The target was an anti-sigma factor antagonist from a Planctomycetota bacterium.

Target sequence: MAELFRTQPVEGSHERYELSLSGRIYADSAPALKEHLIGLADKGLKQLLVDGSELEQIDSSGLNVFVHLLKKIRPEGGKIVFYGLNDNIRRVFSITKLETVMGVEADRAAAAGSLGS

Starting nanobody, numbered sequentially along the chain: QVQLVESGGGLVQAGGSLTLSCVASGRTFSINGMGWFRQAPGKEREFVAAISLRTGSTNYADSVKGRFTISRDDAKNTVYLQMNSLKPEETAVYYCAASELPTDGSLSGLYDYWGQGTQVTVSS

This is the structural model for those sequences.
């Protein structure tokens, strides 16, 4: 099975990470993603930059992973910003109103800028 | 802690109307969004309507647009759901939900506090 997600620190930071998503994130893959991201939050992640350019589909199980993470990091000033989302996924963020609590930007530069670089 | 208490449920004939109320108590200053979900027997809980308490923005499930109206009374820490032209398939337990996020979003995970639910039964 192709790798569905990968994370790396940004600019040597212990607080900002970049997450790359690919393929389809559903109920069968969401628990592994959640465990991984919560582990990073326990290590001090406060800012998550999400590359969705290879993400094909995501359902409510996958979206709730990011909601859970946001609730864990937001009290410490944490933020989540997505970029590169295809039109279908952008519409899901709009319909669910998720973009009112998380960032959605066109590209990496805009997304990184919204985190307060 | 925040507690949510729903009221206004009951039996109504198809085509009828009901108004549900949800009263929030406790640390209500921390609440920035409120909404309604419902669960019919054998089905998953589904979004009905929500309102952002920060902006007043509202959001409705497509199945209820034009028939249901969410509103608020900040002085009473209360949110209402006016349901008109009710259909038998809208028979469900209706749950009030509240979020510390300033959201009117439809994902159940956005909501931190939940009421015990009020039964709505729409007879055909």
């Amino acid at each position: 099975m192709a790798e569905l997600f990968r994370t790396q620190p940004v600019e040597g930071s212990h607080e900002r990470y970049e997450l790359s998503l690919s393929g389809r994130i559903y109920a069968d893959s969401a628990p592994a993603l959640k465990e991984h991201l919560i582990g990073l939050a326990d290590k001090g992640l406060k800012q998550l930059l999400v590359d969705g350019s290879e993400l094909e589909q995501i359902d409510s199980s996958g979206l709730n992973v990011f909601v859970h993470l946001l609730k864990k990091i937001r009290p410490e000033g944490g933020k989540i910003v997505f970029y590169g989302l295809n039109d279908n996924i952008r519409r899901v963020f709009s319909i669910t109103k998720l973009e009112t609590v998380m960032g959605v930007e066109a590209d990496r530069a805009a997304a990184a800028g919204s985190l307060g670089s | 802690q925040v507690q949510l208490v729903e009221s206004g449920g009951g039996l109504v004939q198809a085509g009828g109307s009901l108004t549900l109320s949800c009263v929030a108590s406790g640390r209500t200053f921390s609440i920035n969004g409120m909404g309604w979900f419902r669960q019919a027997p054998g089905k998953e809980r589904e979004f009905v309507a929500a309102i952002s308490l920060r902006t007043g923005s509202t959001n409705y499930a497509d199945s209820v647009k034009g028939r249901f109206t969410i509103s608020r009374d900040d002085a009473k820490n209360t949110v209402y759901l006016q349901m008109n032209s009710l259909k038998p398939e809208e028979t469900a337990v209706y749950y009030c939900a509240a979020s510390e996020l300033p959201t009117d979003g439809s994902l159940s995970g956005l909501y931190d506090y939940w009421g015990q639910g009020t039964q709505v039964t729409v007879s055909s």

All structures and outcomes below were computed by a predictive model rather than measured, and real binding may differ.

## Mutant 1: D104M

Computed binding went up with D104M, an edit in the binder's CDR3 loop. The aspartate had formed a salt bridge with the target's K97, whereas methionine lay against both K97 and neighbouring T100. Elsewhere, the binder's L107 lost contact with target S60. Lysine has a long hydrocarbon stem, and covering it together with a threonine may have been worth more than pairing the charges. This mutant became the template, the best design so far and the base for further edits.

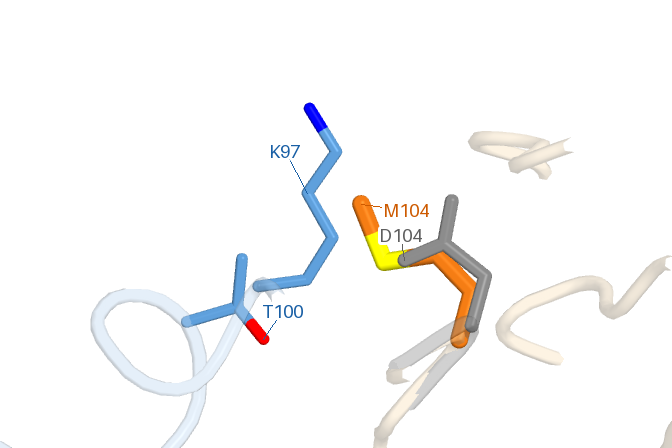
The D104M edit beside target K97 and T100, with the old side chain in gray, the new one in orange and target residues in blue. The close-ups each come from a single predicted structure, whose polar contacts are dashed; the discussion ignores those that don't recur across predictions.

## Mutant 2: T103L

T103L, also in CDR3, was predicted to be strongly deleterious. The threonine had only grazed the target's T100 and V101, and with leucine the model could not place the binder reliably. So light a contact did not explain the result, although the edit may have altered the loop's shape. The template was unchanged.

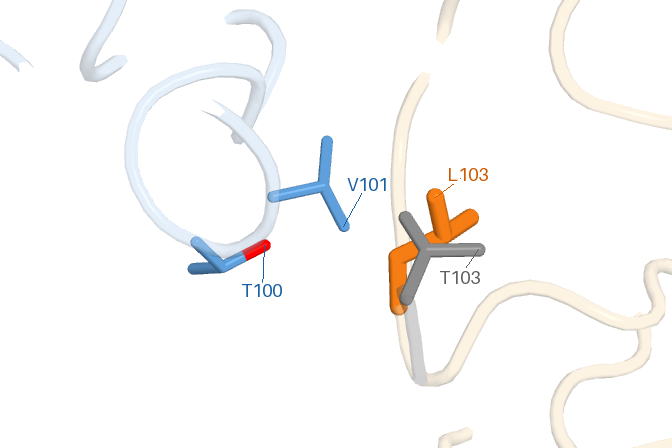
The T103L edit with target T100 and V101.

## Mutant 3: G109S

Predicted binding was stronger with G109S in CDR3. Glycine had offered only a backbone hydrogen bond to the target's K71. Serine kept it, added a hydrogen bond to N64 and rested against V67, all helical residues of the target. Although the binder's M104 lost contact with K97, a small polar side chain appeared to make good use of space that glycine had left empty. The edit was carried forward.

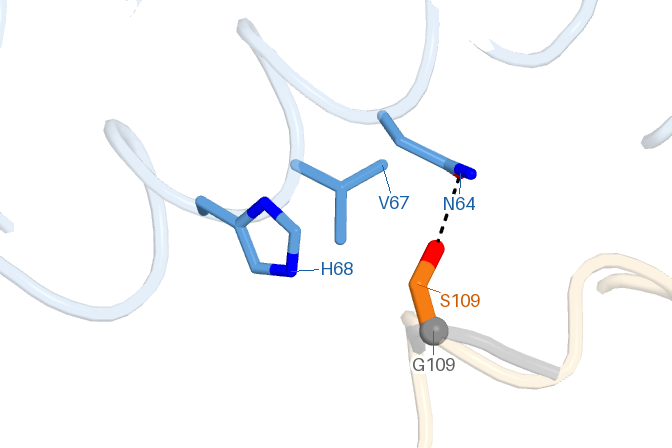
The G109S edit with target N64, V67 and H68.

## Mutant 4: E100V, M104A and S109D

Together, the CDR3 edits E100V, M104A and S109D ranked far worse. The binder's E100 had formed a salt bridge with target R74, where valine made only a backbone hydrogen bond. Alanine at 104 lost the methionine's contact with target T100 and scarcely reached K97. Aspartate at 109 gave up target V67 but hydrogen-bonded to N64 and H68. In addition, binder L107 gained contact with target L63, and binder L110 a backbone hydrogen bond to K71. The losses at 100 and 104 plausibly outweighed these gains, but no single edit could be blamed, and none was kept.

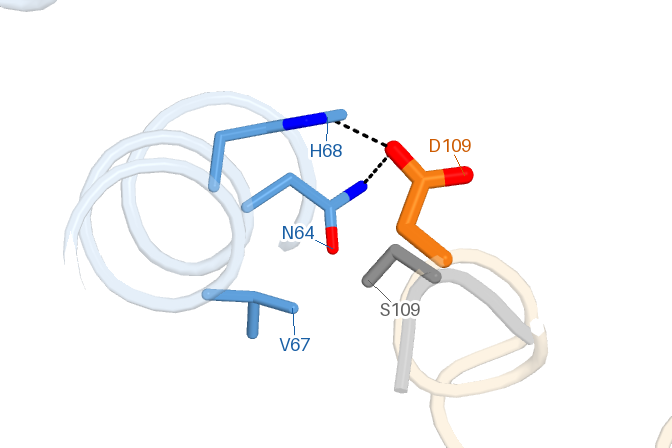
The S109D edit with target N64, V67 and H68.

## Mutant 5: L101I, S106T and S109D

The CDR3 combination L101I, S106T and S109D was computed to be favorable. Isoleucine at 101 stayed against the target's L70 and exchanged R74 for V101, a more hydrophobic partner. Threonine at 106 preserved the backbone-to-backbone hydrogen bond with target T96 and now also nestled against that residue. Aspartate at 109 left V67 but touched and hydrogen-bonded to N64 and H68, retaining the backbone bond to K71. Binder L107 again gained target L63.

The improvement belonged to the set as a whole, though it suggested that S109D had not by itself caused the previous decline. All three edits entered the template.

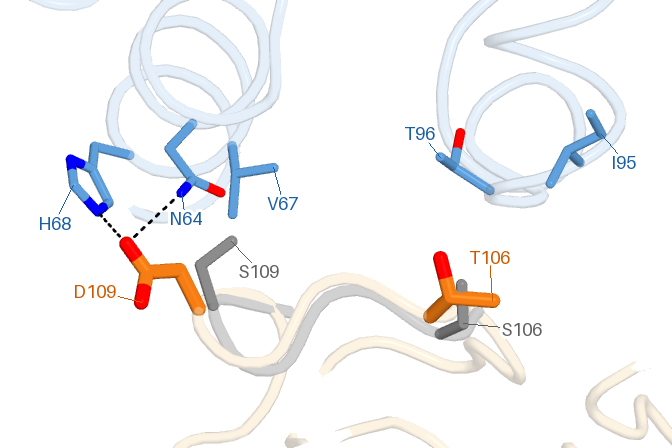
The S109D and S106T edits with target N64, V67, H68, I95 and T96.

## Mutant 6: P102F, G105E and L110Q

With P102F, G105E and L110Q in CDR3, computed binding fell sharply, and no dependable complex emerged. In the template, P102 had lightly brushed the target's R74 and V101, and G105 its T96 and K97, while L110 had sat against V67 and L98. Replacing proline and glycine can reshape a loop, and glutamine is a poor match for a hydrophobic patch. Either effect could have contributed. The template was retained.

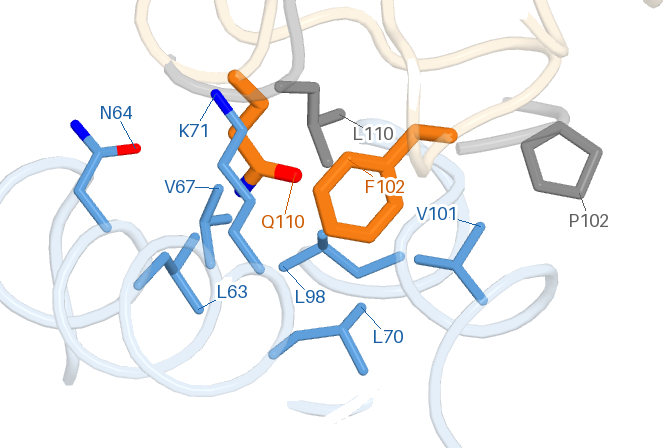
The L110Q and P102F edits laid onto the template's pose, with target residues including V67, L70, L98 and V101.

## Mutant 7: L107Q

L107Q weakened predicted binding. This CDR3 leucine had lain among the target's L63, T96 and L98, and glutamine traded those contacts for a hydrogen bond to N64. The polar bond apparently did not repay the loss of nonpolar burial, so the leucine stayed.

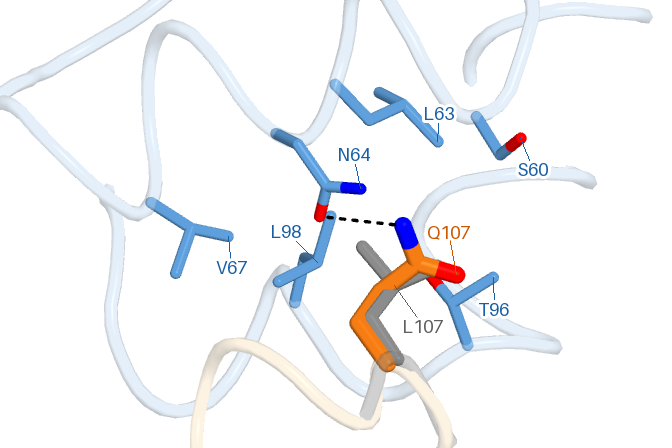
The L107Q edit with target residues including L63, N64, T96 and L98.

## Mutant 8: N59E

The CDR2 edit N59E was computed to be highly unfavorable. Asparagine had leaned against the target's K97, and glutamate kept this contact while adding a salt bridge. Meanwhile, binder M104 lost its contact with target T100. These changes did not readily account for so large a drop, but, as at position 104, an acidic partner for K97 brought no advantage. The edit was discarded.

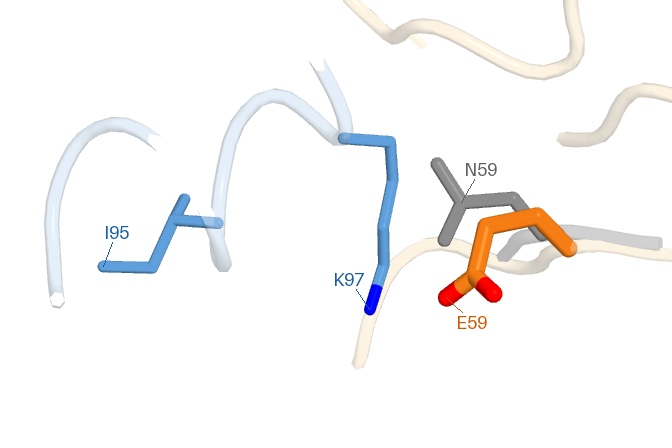
The N59E edit with target I95 and K97.

## Mutant 9: P102Y, T103V and G105S

The mutant carrying P102Y, T103V and G105S ranked much worse, and its position on the target was uncertain. The original CDR3 residues had made only glancing contacts: P102 with target R74 and V101, T103 with V101, and G105 with T96 and K97. Every edit tried in this trio had accompanied an unreliable complex, suggesting a role in shaping the loop, although only position 103 had been tested alone. The template stood.

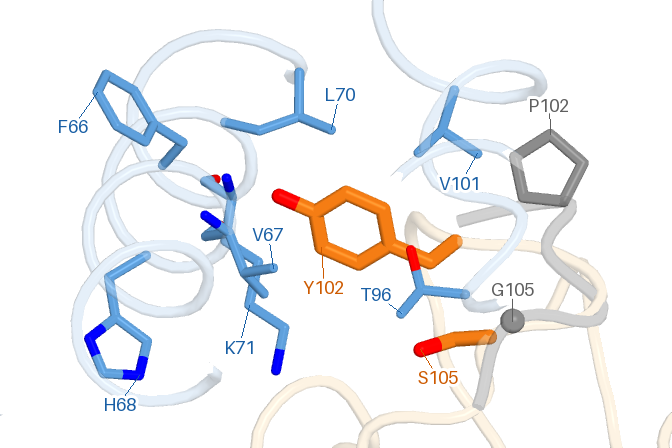
The P102Y and G105S edits laid onto the template's pose, with target residues including V67, L70, T96 and V101.

## Mutant 10: T106G

Predicted binding was much weaker after T106G. The backbone hydrogen bond to the target's T96 survived, but the threonine's additional contact with that residue disappeared. Glycine may also have loosened CDR3, making its bound shape more costly to adopt. The backbone bond alone seemed insufficient, and threonine was kept.

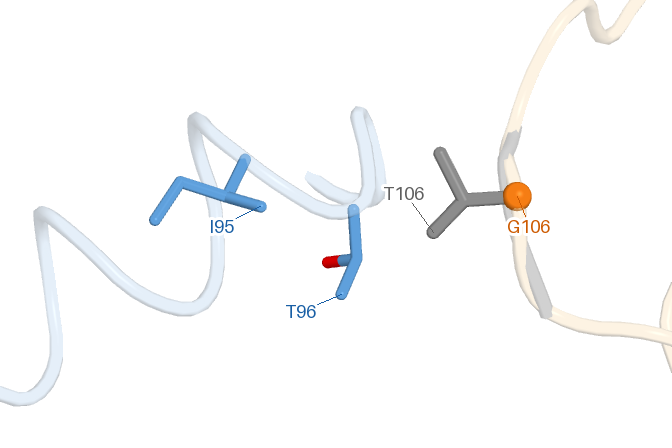
The T106G edit with target I95 and T96.

## Mutant 11: Y111W

Y111W in CDR3 was predicted to be deleterious. Tyrosine and tryptophan both made only marginal contact with the target's K71, so the larger ring added nothing at the interface, while binder M104 lost target T100. An indirect shift of the loop was possible, but the local contacts gave no explanation. The edit was dropped.

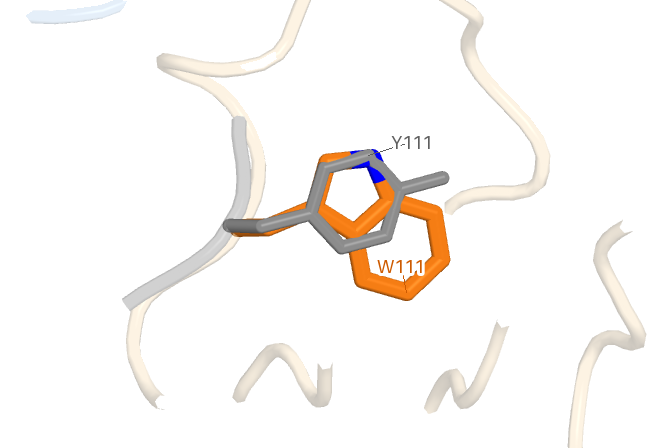
The Y111W edit, with no target residue near enough to be drawn.

## Mutant 12: D109P

Computed binding went down with D109P. Proline fitted against the target's N64, V67 and H68 and kept the backbone bond to K71, and binder I101 gained contact with target R74. However, proline's side chain cannot form the hydrogen bonds that aspartate had made to N64 and H68. These probably mattered more than the added contact, and aspartate remained in the template.

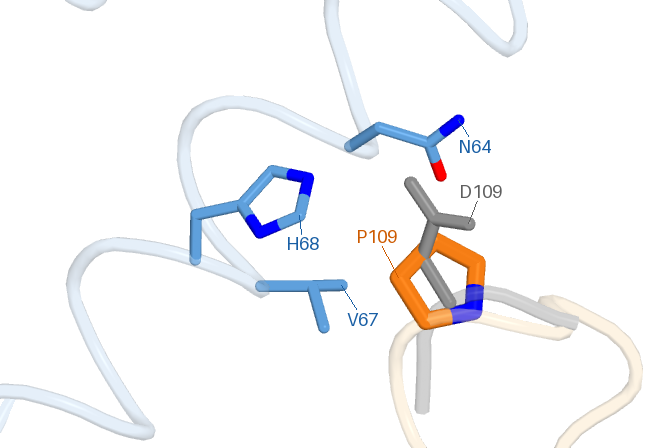
The D109P edit with target N64, V67 and H68.

## Mutant 13: N59G, Y111T and D112H

Combining N59G in CDR2 with Y111T and D112H in CDR3 was computed to be very unfavorable, leaving no trustworthy model of the complex. The edits removed the asparagine that met target K97, the tyrosine that skimmed K71 and the aspartate that formed a salt bridge with K71. Histidine, being mostly uncharged, would be unlikely to replace that bridge, but the effects could not be separated. None was adopted.

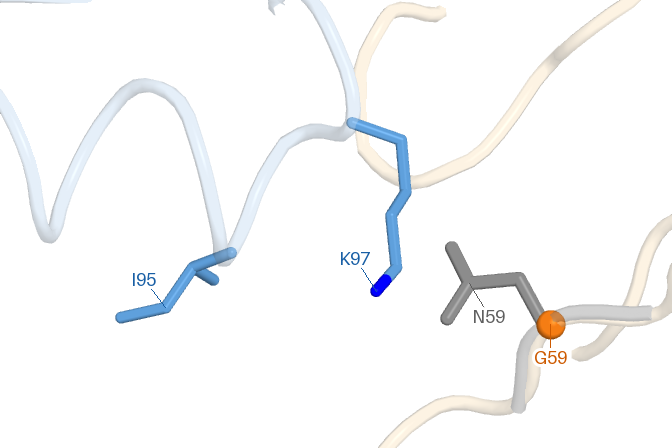
The N59G edit laid onto the template's pose, with target I95 and K97.

## Mutant 14: D112N

On its own, D112N ranked far worse. The salt bridge to the target's K71 gave way to a faint contact. Because asparagine resembles aspartate in size and shape, the result pointed to the negative charge as the important feature. The template kept D112.

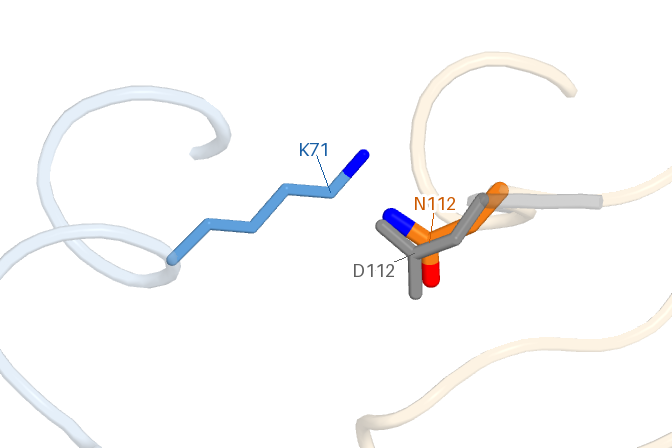
The D112N edit with target K71.

## Mutant 15: T106I

T106I was predicted to be roughly neutral. Like threonine, isoleucine rested against the target's T96 and maintained the backbone hydrogen bond, although binder L107 lost its own contact with T96. Taken with the glycine result, this suggested that a side chain, here branched close to the backbone, mattered more than a hydroxyl group. The template was left as it was.

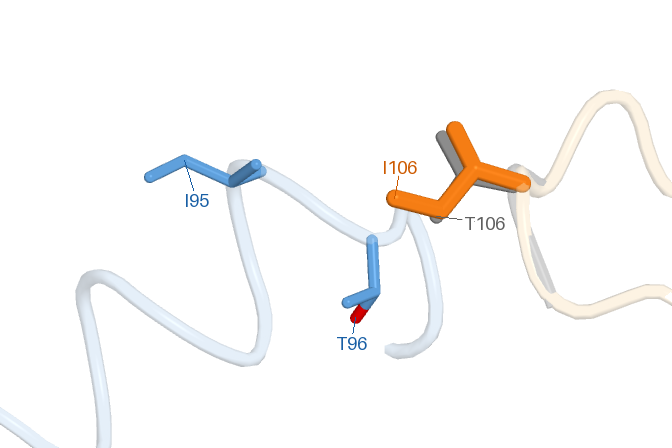
The T106I edit with target I95 and T96.

## Mutant 16: D109Y

Predicted binding was weaker with D109Y. Tyrosine lay across the target's N64, V67 and H68 and retained the hydrogen bond to H68 and the backbone bond to K71. Like proline, it lacked the hydrogen bond to N64 that both serine and aspartate had made, which may explain why wider contact did not help. The edit was not kept.

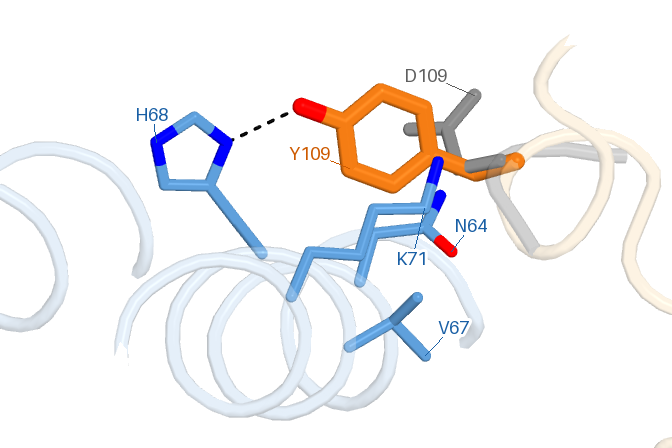
The D109Y edit with target N64, V67, H68 and K71.

## The final design

The best design overall was mutant 5, which differed from the start by L101I, D104M, S106T and G109D. It ranked far better than the starting nanobody, and its interface was predicted with confidence.

Final sequence: QVQLVESGGGLVQAGGSLTLSCVASGRTFSINGMGWFRQAPGKEREFVAAISLRTGSTNYADSVKGRFTISRDDAKNTVYLQMNSLKPEETAVYYCAASEIPTMGTLSDLYDYWGQGTQVTVSS

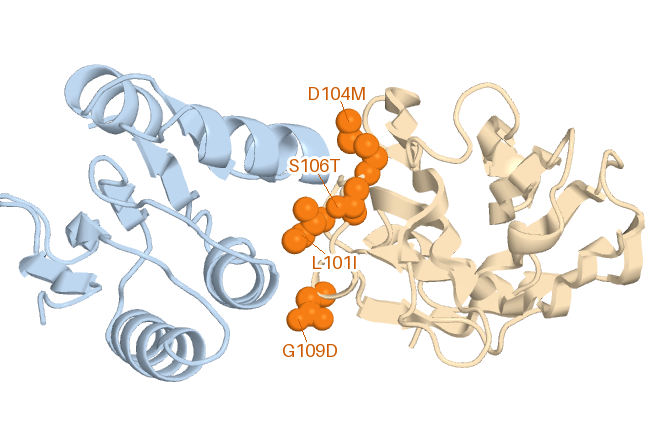
The final complex, with the target in pale blue, the binder in pale orange and the side chains that differ from the start as orange spheres.

## What the predictions favored

The modelled interface depended mainly on CDR3 lying against the target's helices. The predictions favored hydrophobic side chains at binder position 101 against target L70 and V101, at 104 against K97 and T100, and at 107 against L63, T96 and L98. Leucine at 110 covered V67 and L98, though it was never edited alone. Position 106 accepted threonine or isoleucine beside T96, but not glycine.

Polar contacts were favored at two positions: a small side chain at 109 that hydrogen-bonded to target N64, with aspartate also reaching H68, and a negative charge at 112 facing K71. The target's K97, by contrast, was better met by the binder's methionine at 104 and asparagine at 59 than by acidic residues.

The predictions argued against glutamine at 107, proline or tyrosine at 109, tryptophan at 111 and loss of the charge at 112. They also cautioned against altering the binder's P102, T103 and G105, however little these touched the target. The binder's R54 remained close to the like-charged target R74, a possible repulsion that no mutant tested.